Engineer: The target is a CENP-V/GFA domain-containing protein, possibly just one domain of it: MTTETYKGSCHCGAVRFEVRTALTPAGRCNCSLCRRKGALMTPMIDVADVKIVSGEESLTLYQFNTRTAKHYFCKHCGIYPFHQTRKAPNLWRANIGCLDGVDPYALEAGVADGASLSVLEDA

The starting binder is a nanobody: EVQLLESGGGEVQPGGSLRLSCAASGFTFSTYDMSWYRQAPGKQREWVSVIDNRGTTTYAESVKGRFTISRDNAKNTLYLQMSSLRAEDTAVYYCVRLFQIPPGSSESGNPYWGQGTLVTVKP

Predicted structure:
Amino acid sequence: MTTETYKGSCHCGAVRFEVRTALTPAGRCNCSLCRRKGALMTPMIDVADVKIVSGEESLTLYQFNTRTAKHYFCKHCGIYPFHQTRKAPNLWRANIGCLDGVDPYALEAGVADGASLSVLEDA
Amino acid sequence: EVQLLESGGGEVQPGGSLRLSCAASGFTFSTYDMSWYRQAPGKQREWVSVIDNRGTTTYAESVKGRFTISRDNAKNTLYLQMSSLRAEDTAVYYCVRLFQIPPGSSESGNPYWGQGTLVTVKP
């Protein structure tokens, strides 16, 4: 697994970030939120390897169920660039579709089992 | 201005104990997840432990059972109690405020790193 630094952004460009990460194994979670967003995510990244370069003010936070994971979206274009995982506050994943120079459709995707969290609850 | 001031580092014999402290100021300490990282000479920074804003703790496998993270929100202080220290624990230890989007704030939500405190476990 090769770790490299990628620049990334949401669609409208308001949120710009950098991640140092491998791209494989890439995955999707099958929980009720992740089913709907459809994003292909990196392996877990330590937060030390994530930098929001600009546009923090354009991020909105969504949480559900246990409210442990922190899901971030661009409030302007709705794109989901990254989240803080349920497993630990320092462990993140980034949306591979947001990374410059990467074709997420060229990657094989795994499935993380989050289906026990499929009951959507309002915060 | 945000400050994280680590203290309590020093030299110790193998099997010894140290308690690290991190005095925080310039932000609402109780609302942030806090973490310890370390960096040994010539190595990448590595995560040690995290305590979320509710007090739930998680540890790297290499330190489980030997290190205890805690926080005192009334004193704005993060702690790391280290015991059964080994030569491989020699590193600069950093107090880290983990990422958060602060409501109604203009300050950056990116992780904020302290200056570090050196722990040397004699060979």
């Amino acid at each position: 697994m090769t770790t490299e630094t990628y620049k990334g952004s949401c669609h409208c460009g308001a949120v710009r970030f950098e991640v140092r990460t491998a791209l494989t194994p890439a995955g999707r979670c099958n929980c009720s939120l992740c089913r709907r967003k459809g994003a292909l995510m990196t392996p877990m990244i330590d937060v030390a390897d994530v930098k929001i370069v600009s546009g923090e003010e354009s991020l909105t936070l969504y949480q559900f169920n246990t409210r442990t994971a922190k899901h971030y979206f661009c409030k302007h274009c709705g794109i989901y660039p990254f989240h803080q995982t349920r497993k630990a506050p320092n462990l993140w994943r980034a949306n591979i579709g947001c990374l410059d120079g990467v074709d997420p459709y060229a990657l094989e995707a795994g499935v993380a089992d989050g289906a026990s969290l499929s009951v959507l609850e309002d915060a | 201005e945000v400050q994280l001031l680590e203290s309590g580092g020093g030299e110790v014999q193998p099997g010894g104990s140290l308690r690290l402290s991190c005095a925080a100021s310039g932000f609402t300490f109780s609302t942030y997840d806090m973490s310890w990282y370390r960096q040994a000479p010539g190595k990448q920074r590595e995560w040690v432990s995290v305590i979320d804003n509710r007090g739930t703790t998680t540890y790297a496998e290499s330190v489980k059972g030997r290190f205890t993270i805690s926080r005192d929100n009334a004193k704005n202080t993060l702690y790391l109690q280290m015991s059964s220290l080994r030569a491989e624990d020699t590193a600069v230890y950093y107090c880290v405020r983990l990422f958060q989007i602060p409501p109604g704030s203009s300050e950056s939500g990116n992780p904020y790193w302290g200056q570090g405190t050196l722990v040397t476990v004699k060979p």

Where do they meet?

Analyst: Every structure and outcome here is computed from a predicted interface, and none is measured. Numbering is sequential along each chain, with no antibody scheme.

The nanobody's CDR3 sets F99 against target strand residues I52, Y72 and W92, while its S108, G109 and N110 hydrogen bond to target E56, on a helix. Binder D33 forms a salt bridge with target K70. The framework, CDR2 and the base of CDR3 meet two target loops, around D46 to A48 and around P89 and N90.

Engineer: What does Q100Y in CDR3 do?

Analyst: Predicted affinity holds about level. The glutamine only grazes target Y72, and the tyrosine rests against target K70. That extra packing brings no clear benefit, so the starting design remains the current lead.

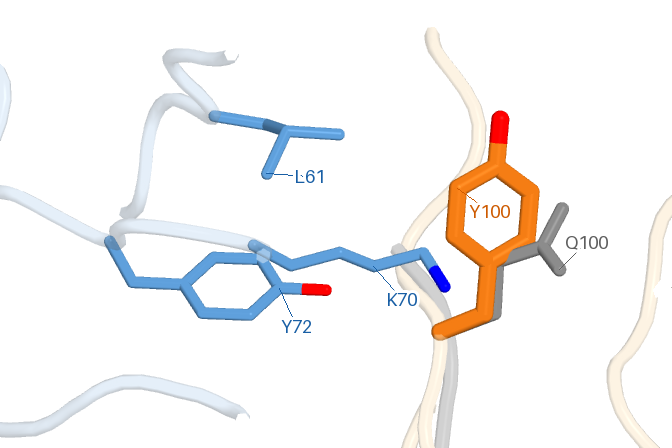
Q100Y near target L61, K70 and Y72, with the old side chain gray, the new one orange and target residues blue. Dashes in these pictures mark polar contacts in a single prediction; a bond that most other predictions lack is treated as absent in the text.

Engineer: And F99W with N110K, both in CDR3?

Analyst: The modelled interface deteriorates sharply. F99 normally sits on target I52, Y72 and W92, and N110 hydrogen bonds to target E56 and the I52 backbone. The mutant cannot be placed reliably. A bulkier ring or the missing amide could be responsible, but the pair doesn't separate them.

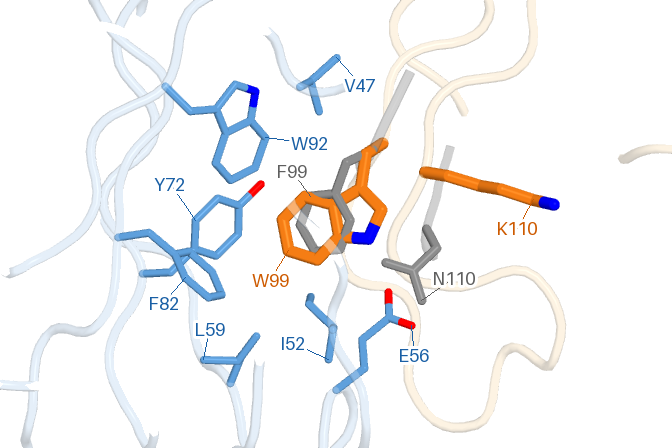
F99W and N110K with target I52, E56, Y72 and W92.

Engineer: What about N110V alone?

Analyst: Predicted affinity falls steeply, and the binding arrangement becomes uncertain. Valine has no polar side chain to reproduce the asparagine's hydrogen bonds to target E56 and the I52 backbone, which suggests the amide matters here.

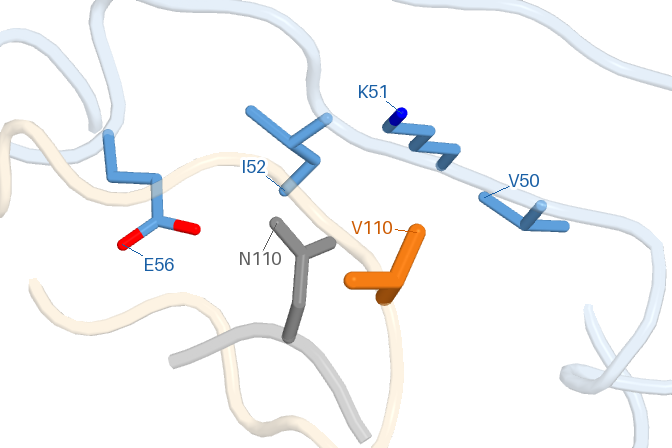
N110V laid onto the earlier design's pose, beside target K51, I52 and E56.

Engineer: How does P111N fare, one position along?

Analyst: The modelled interface improves, and this mutant becomes the current lead. Proline only leans on target V47, whereas asparagine hydrogen bonds to that residue's backbone. Binder framework residue Y37 also gains packing on target A48. This target loop plausibly favors a partner that can donate a hydrogen bond, which proline cannot.

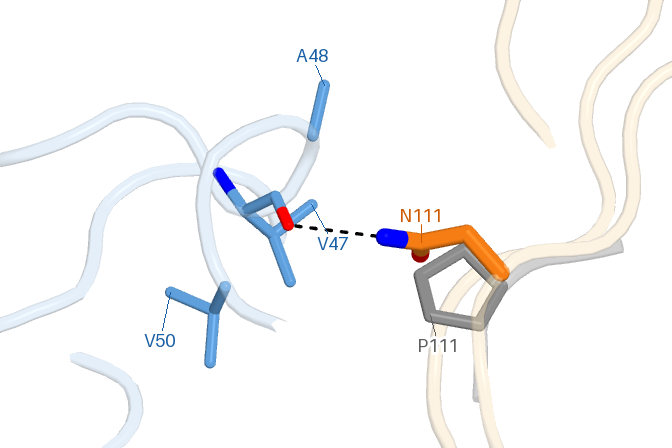
P111N beside target V47, A48 and V50.

Engineer: Suppose that lead takes F99L and G109R in CDR3.

Analyst: There is little change in predicted affinity, so neither is kept. Leucine retains target I52 and W92 and trades Y72 for V47 and V50. Arginine merely brushes target E56, where glycine makes a backbone hydrogen bond.

Elsewhere, binder I101 gains target I52 and F82, and binder S105 forms a backbone bond with target E57. The binder loses D33's salt bridge and N110's side-chain bond to target E56. Gains and losses may cancel.

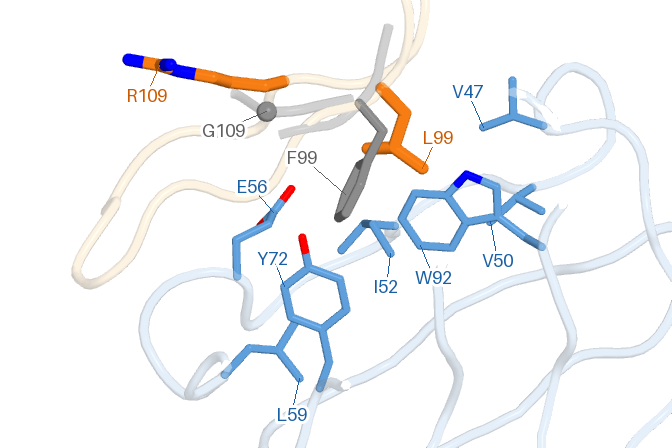
F99L and G109R among target V47, V50, I52, E56 and W92.

Engineer: Over in CDR2, what comes of R54W?

Analyst: Predicted affinity falls. Arginine has only a glancing contact with target R67, and tryptophan finds no consistent partner. A large hydrophobic ring may be poorly suited to this polar edge, though the contacts explain little.

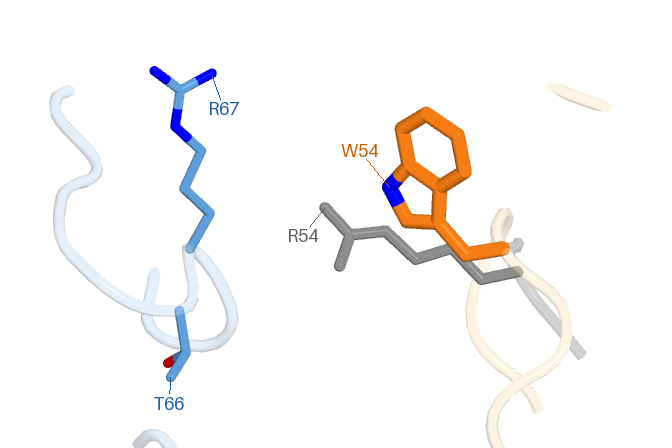
R54W near target T66 and R67.

Engineer: And N111V, back in CDR3?

Analyst: The modelled interface deteriorates, so N111 stays. Valine touches target V47 but gives up the hydrogen bond to its backbone, and binder Y37 leaves target A48. Target P89 loses binder D33 and L98 while gaining T58. With both proline and valine behind asparagine, the hydrogen bond looks useful.

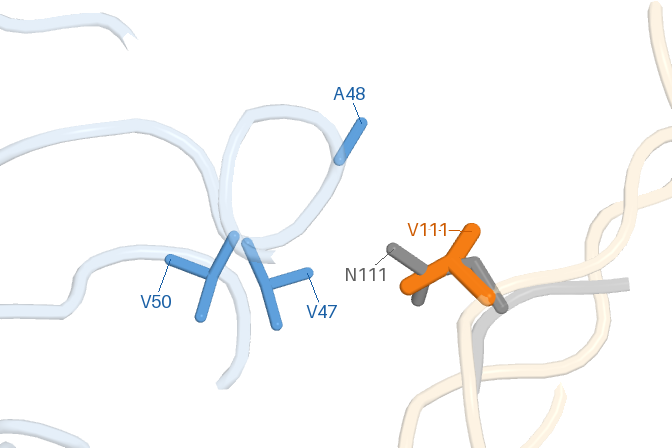
N111V beside target V47, A48 and V50.

Engineer: What does the CDR3 replacement I101V give?

Analyst: A fall in predicted affinity. In the current lead, isoleucine spans target E56, L59 and Y72. Valine, one carbon smaller, reaches only L59 and Y72, so it probably gives up packing with nothing in return.

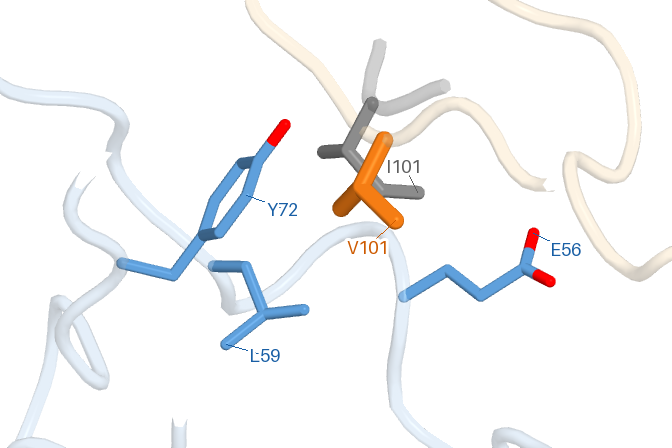
I101V with target E56, L59 and Y72.

Engineer: How about T58Q in CDR2 together with F99P?

Analyst: The modelled interface deteriorates badly. In the current lead, T58 lies against target A88 and F99 covers target I52, Y72 and W92, but the mutant has no dependable placement. Proline removes the aromatic ring and constrains the backbone, a plausible cause, although T58Q may contribute.

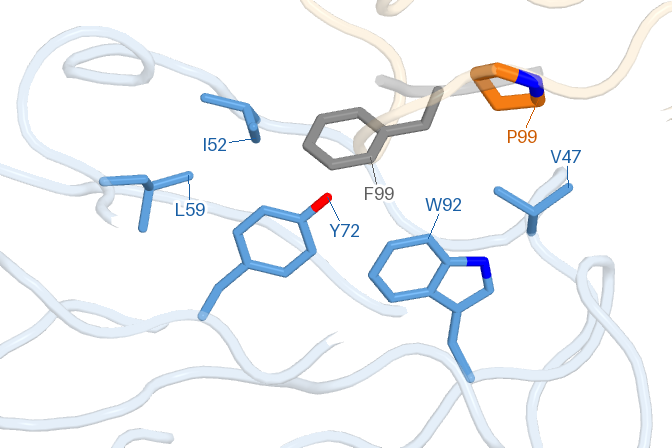
F99P among target I52, Y72 and W92.

Engineer: What happens with I101K and S108M in CDR3?

Analyst: Predicted affinity falls a long way. Lysine makes a backbone hydrogen bond to target Y72 but loses isoleucine's packing on E56, L59 and Y72. Methionine rests on target E56 without serine's hydrogen bond, and binder F99 comes off target Y72. Either the charge on a hydrophobic patch or the lost hydroxyl could be costly.

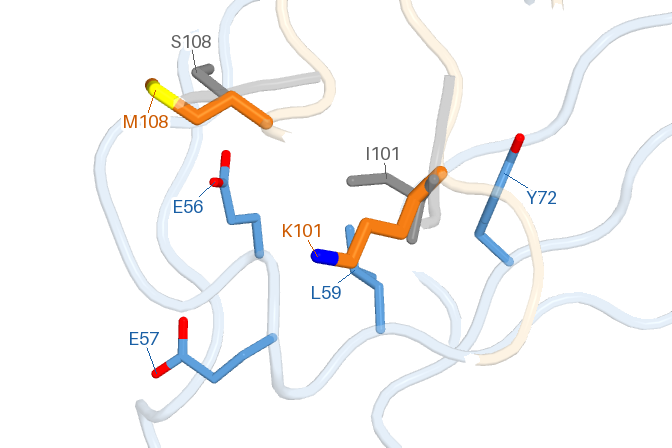
I101K and S108M near target E56, L59 and Y72.

Engineer: And D52L in CDR2, paired with N110Y?

Analyst: The fall in predicted affinity is large, and no trustworthy complex emerges. Binder D52 hardly reaches target P89, while N110 lies along target K51 and I52 and bonds to E56 and the I52 backbone. Given N110V, I suspect the lost asparagine, though this pair cannot prove it.

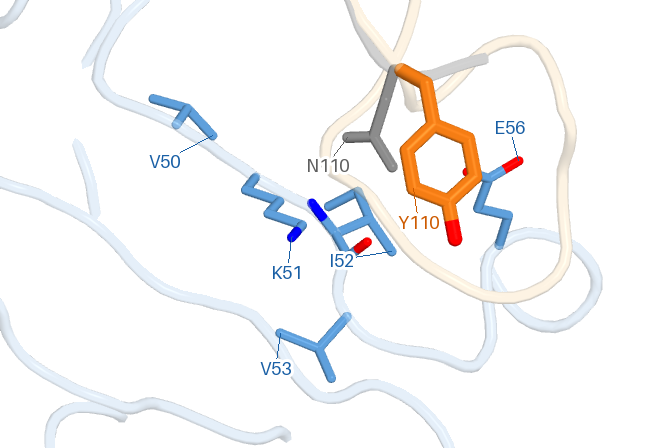
N110Y laid onto the earlier design's pose, beside target K51, I52 and E56.

Engineer: What about F99I with N111D?

Analyst: The modelled interface deteriorates severely, leaving the new contacts uncertain. Isoleucine puts a branched side chain where the flat ring meets target I52, Y72 and W92. Aspartate resembles asparagine in shape, but its side chain cannot donate a hydrogen bond to the target V47 backbone. Either could be the cause.

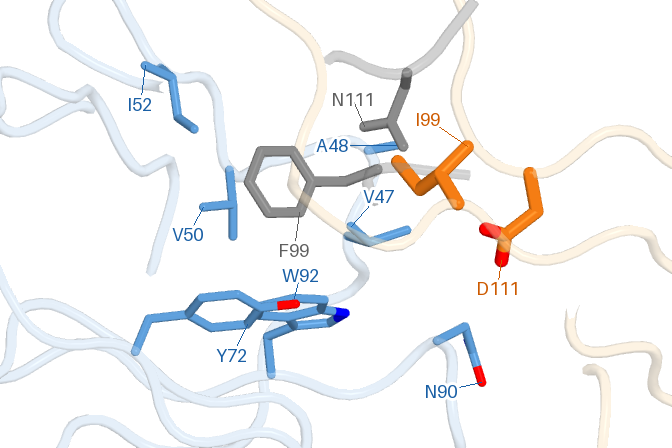
F99I and N111D with target V47, I52, Y72 and W92.

Engineer: How do E107D and S108A do in CDR3?

Analyst: Predicted affinity falls sharply. Either acid at 107 only skims target E56, and alanine bonds to E56 through its backbone in place of serine's hydroxyl. Binder I101 gains target I52, but the binder loses D33's salt bridge, F99's contact with target Y72 and N110's bond to the target I52 backbone. Such scattered losses suggest the binder sits differently.

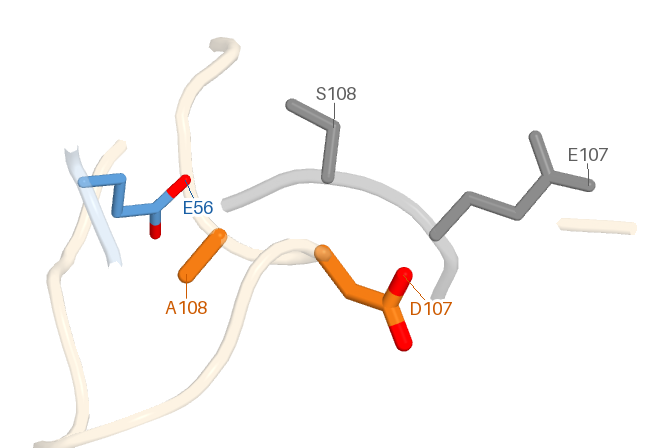
S108A and E107D near target E56, with the old binder laid onto the new pose.

Engineer: What follows from L98D, at the base of CDR3?

Analyst: A large deterioration of the modelled interface. Leucine presses against target P89, while aspartate holds no stable contact. Binder T58 takes over from D33 on P89, binder F99 loses target Y72, and binder N110 loses its bond to target E56. A carboxylate is probably a poor match for the nonpolar proline ring.

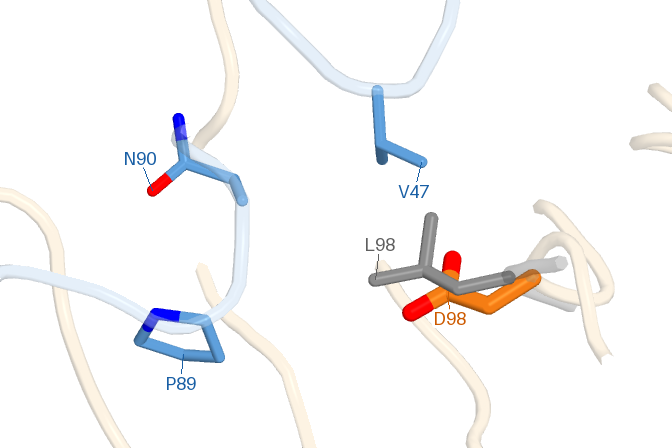
L98D beside target V47, P89 and N90.

Engineer: And G109K?

Analyst: Predicted affinity falls heavily. Lysine keeps glycine's backbone bond to target E56 but forms no salt bridge, and binder S108 and N110 lose their side-chain bonds to that glutamate. The loop may be disturbed, although arginine is tolerated here alongside F99L, so size or charge alone doesn't explain it.

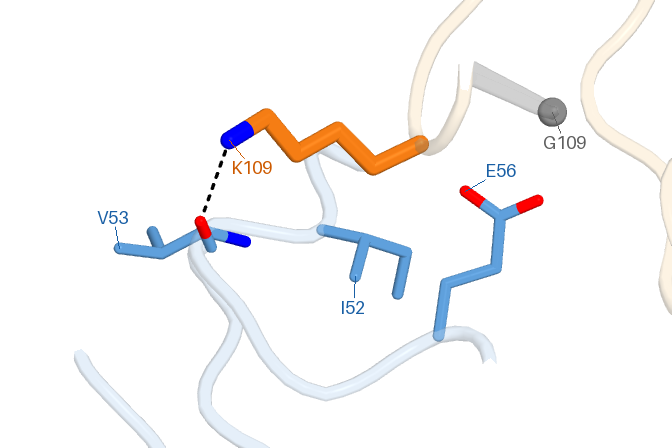
G109K near target I52, V53 and E56.

Engineer: What do P102I and G109A do together in CDR3?

Analyst: Predicted affinity rises, and both join N111 in the current lead. Neither residue at 102 has a lasting target contact, and alanine preserves the backbone bond to target E56. Binder F99 trades target Y72 for V50, binder I101 trades target E56 for I52, and binder D33 leaves target P89. The loop may settle better on the hydrophobic strand, but neither replacement can be credited alone.

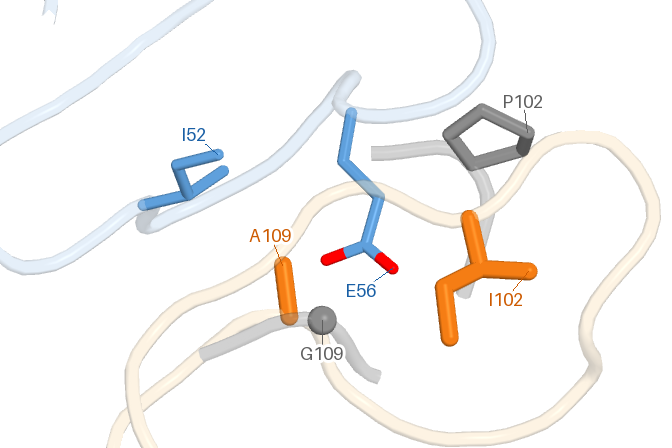
G109A and P102I with target I52 and E56.

Engineer: On that lead, how does I101F fare?

Analyst: The modelled interface deteriorates greatly. Isoleucine contacts target I52 and Y72, and phenylalanine contacts L59 and Y72. Binder S108 gains a hydrogen bond to target E56, but binder L98 and F99 lose target V47 and V50, respectively. The larger ring may push its neighbors out of place.

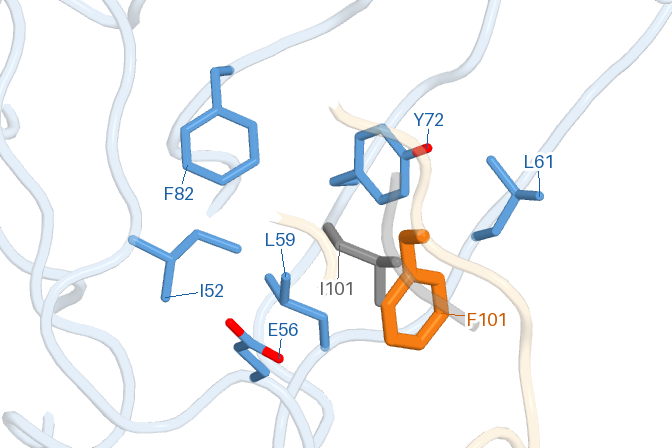
I101F among target I52, L59 and Y72.

Engineer: And I101P?

Analyst: The modelled interface improves, making this mutant the current lead. Proline exchanges target I52 for L59, stays against Y72 and adds a backbone hydrogen bond to it. Binder F99 gains target K51 and F82, and binder D33 regains target P89. Valine and phenylalanine offer similar packing and lysine the same bond, so proline may benefit from combining both, perhaps in a stiffer loop.

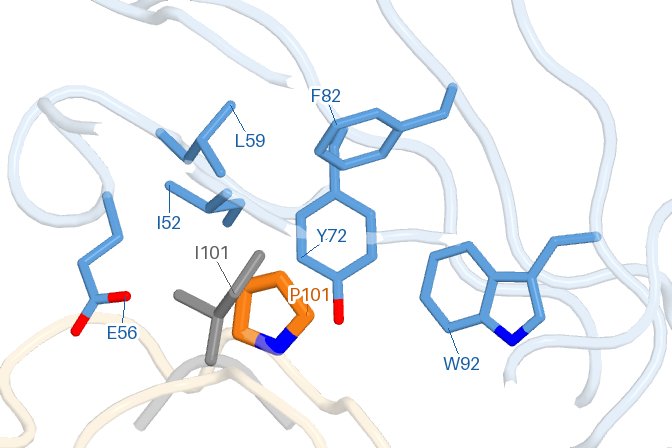
I101P with target I52, L59, Y72 and F82.

Engineer: Which design comes out best overall?

Analyst: The one carrying I101P, P102I, G109A and P111N. Its predicted affinity is far above the starting design's, and its interface is modelled with confidence.

Its sequence is: EVQLLESGGGEVQPGGSLRLSCAASGFTFSTYDMSWYRQAPGKQREWVSVIDNRGTTTYAESVKGRFTISRDNAKNTLYLQMSSLRAEDTAVYYCVRLFQPIPGSSESANNYWGQGTLVTVKP

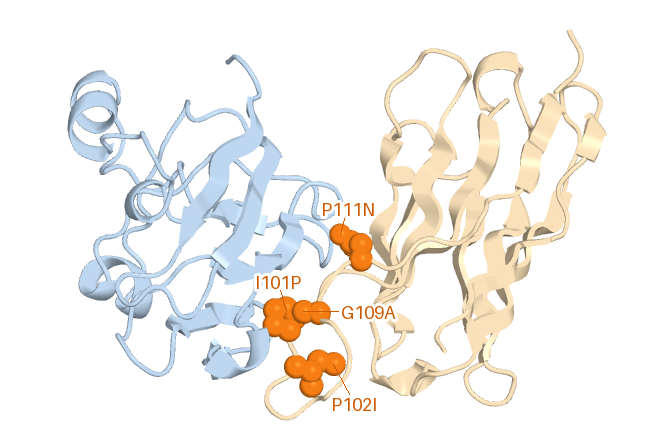
The whole final complex, with the target pale blue, the binder pale orange and side chains that differ from the start as orange spheres.

Engineer: So what does this target want from a binder?

Analyst: The predictions favor a hydrophobic center bordered by hydrogen bonds involving backbone atoms. Binder F99 covers target V47, V50, K51, I52, F82 and W92, with leucine tolerated in one paired mutant. Binder L98 supplies a nonpolar partner for target P89, and a compact proline at 101 suits target L59 and Y72.

Asparagines are favored at binder 110 and 111, bonding to the target backbone at I52 and V47. A small residue at 109 keeps a backbone bond to target E56, with alanine favored in combination with I102. Around these, binder D33 pairs with target K70, and framework Y37, W47 and W113 meet the target loops, though no replacement tests those four.

The predictions argue against aspartate at 98, valine or phenylalanine at 101, lysine at 109, tryptophan at 54 and giving up either asparagine. Tryptophan, proline or isoleucine at 99, lysine at 101 and replacements of S108 also look risky, though that evidence comes only from paired changes.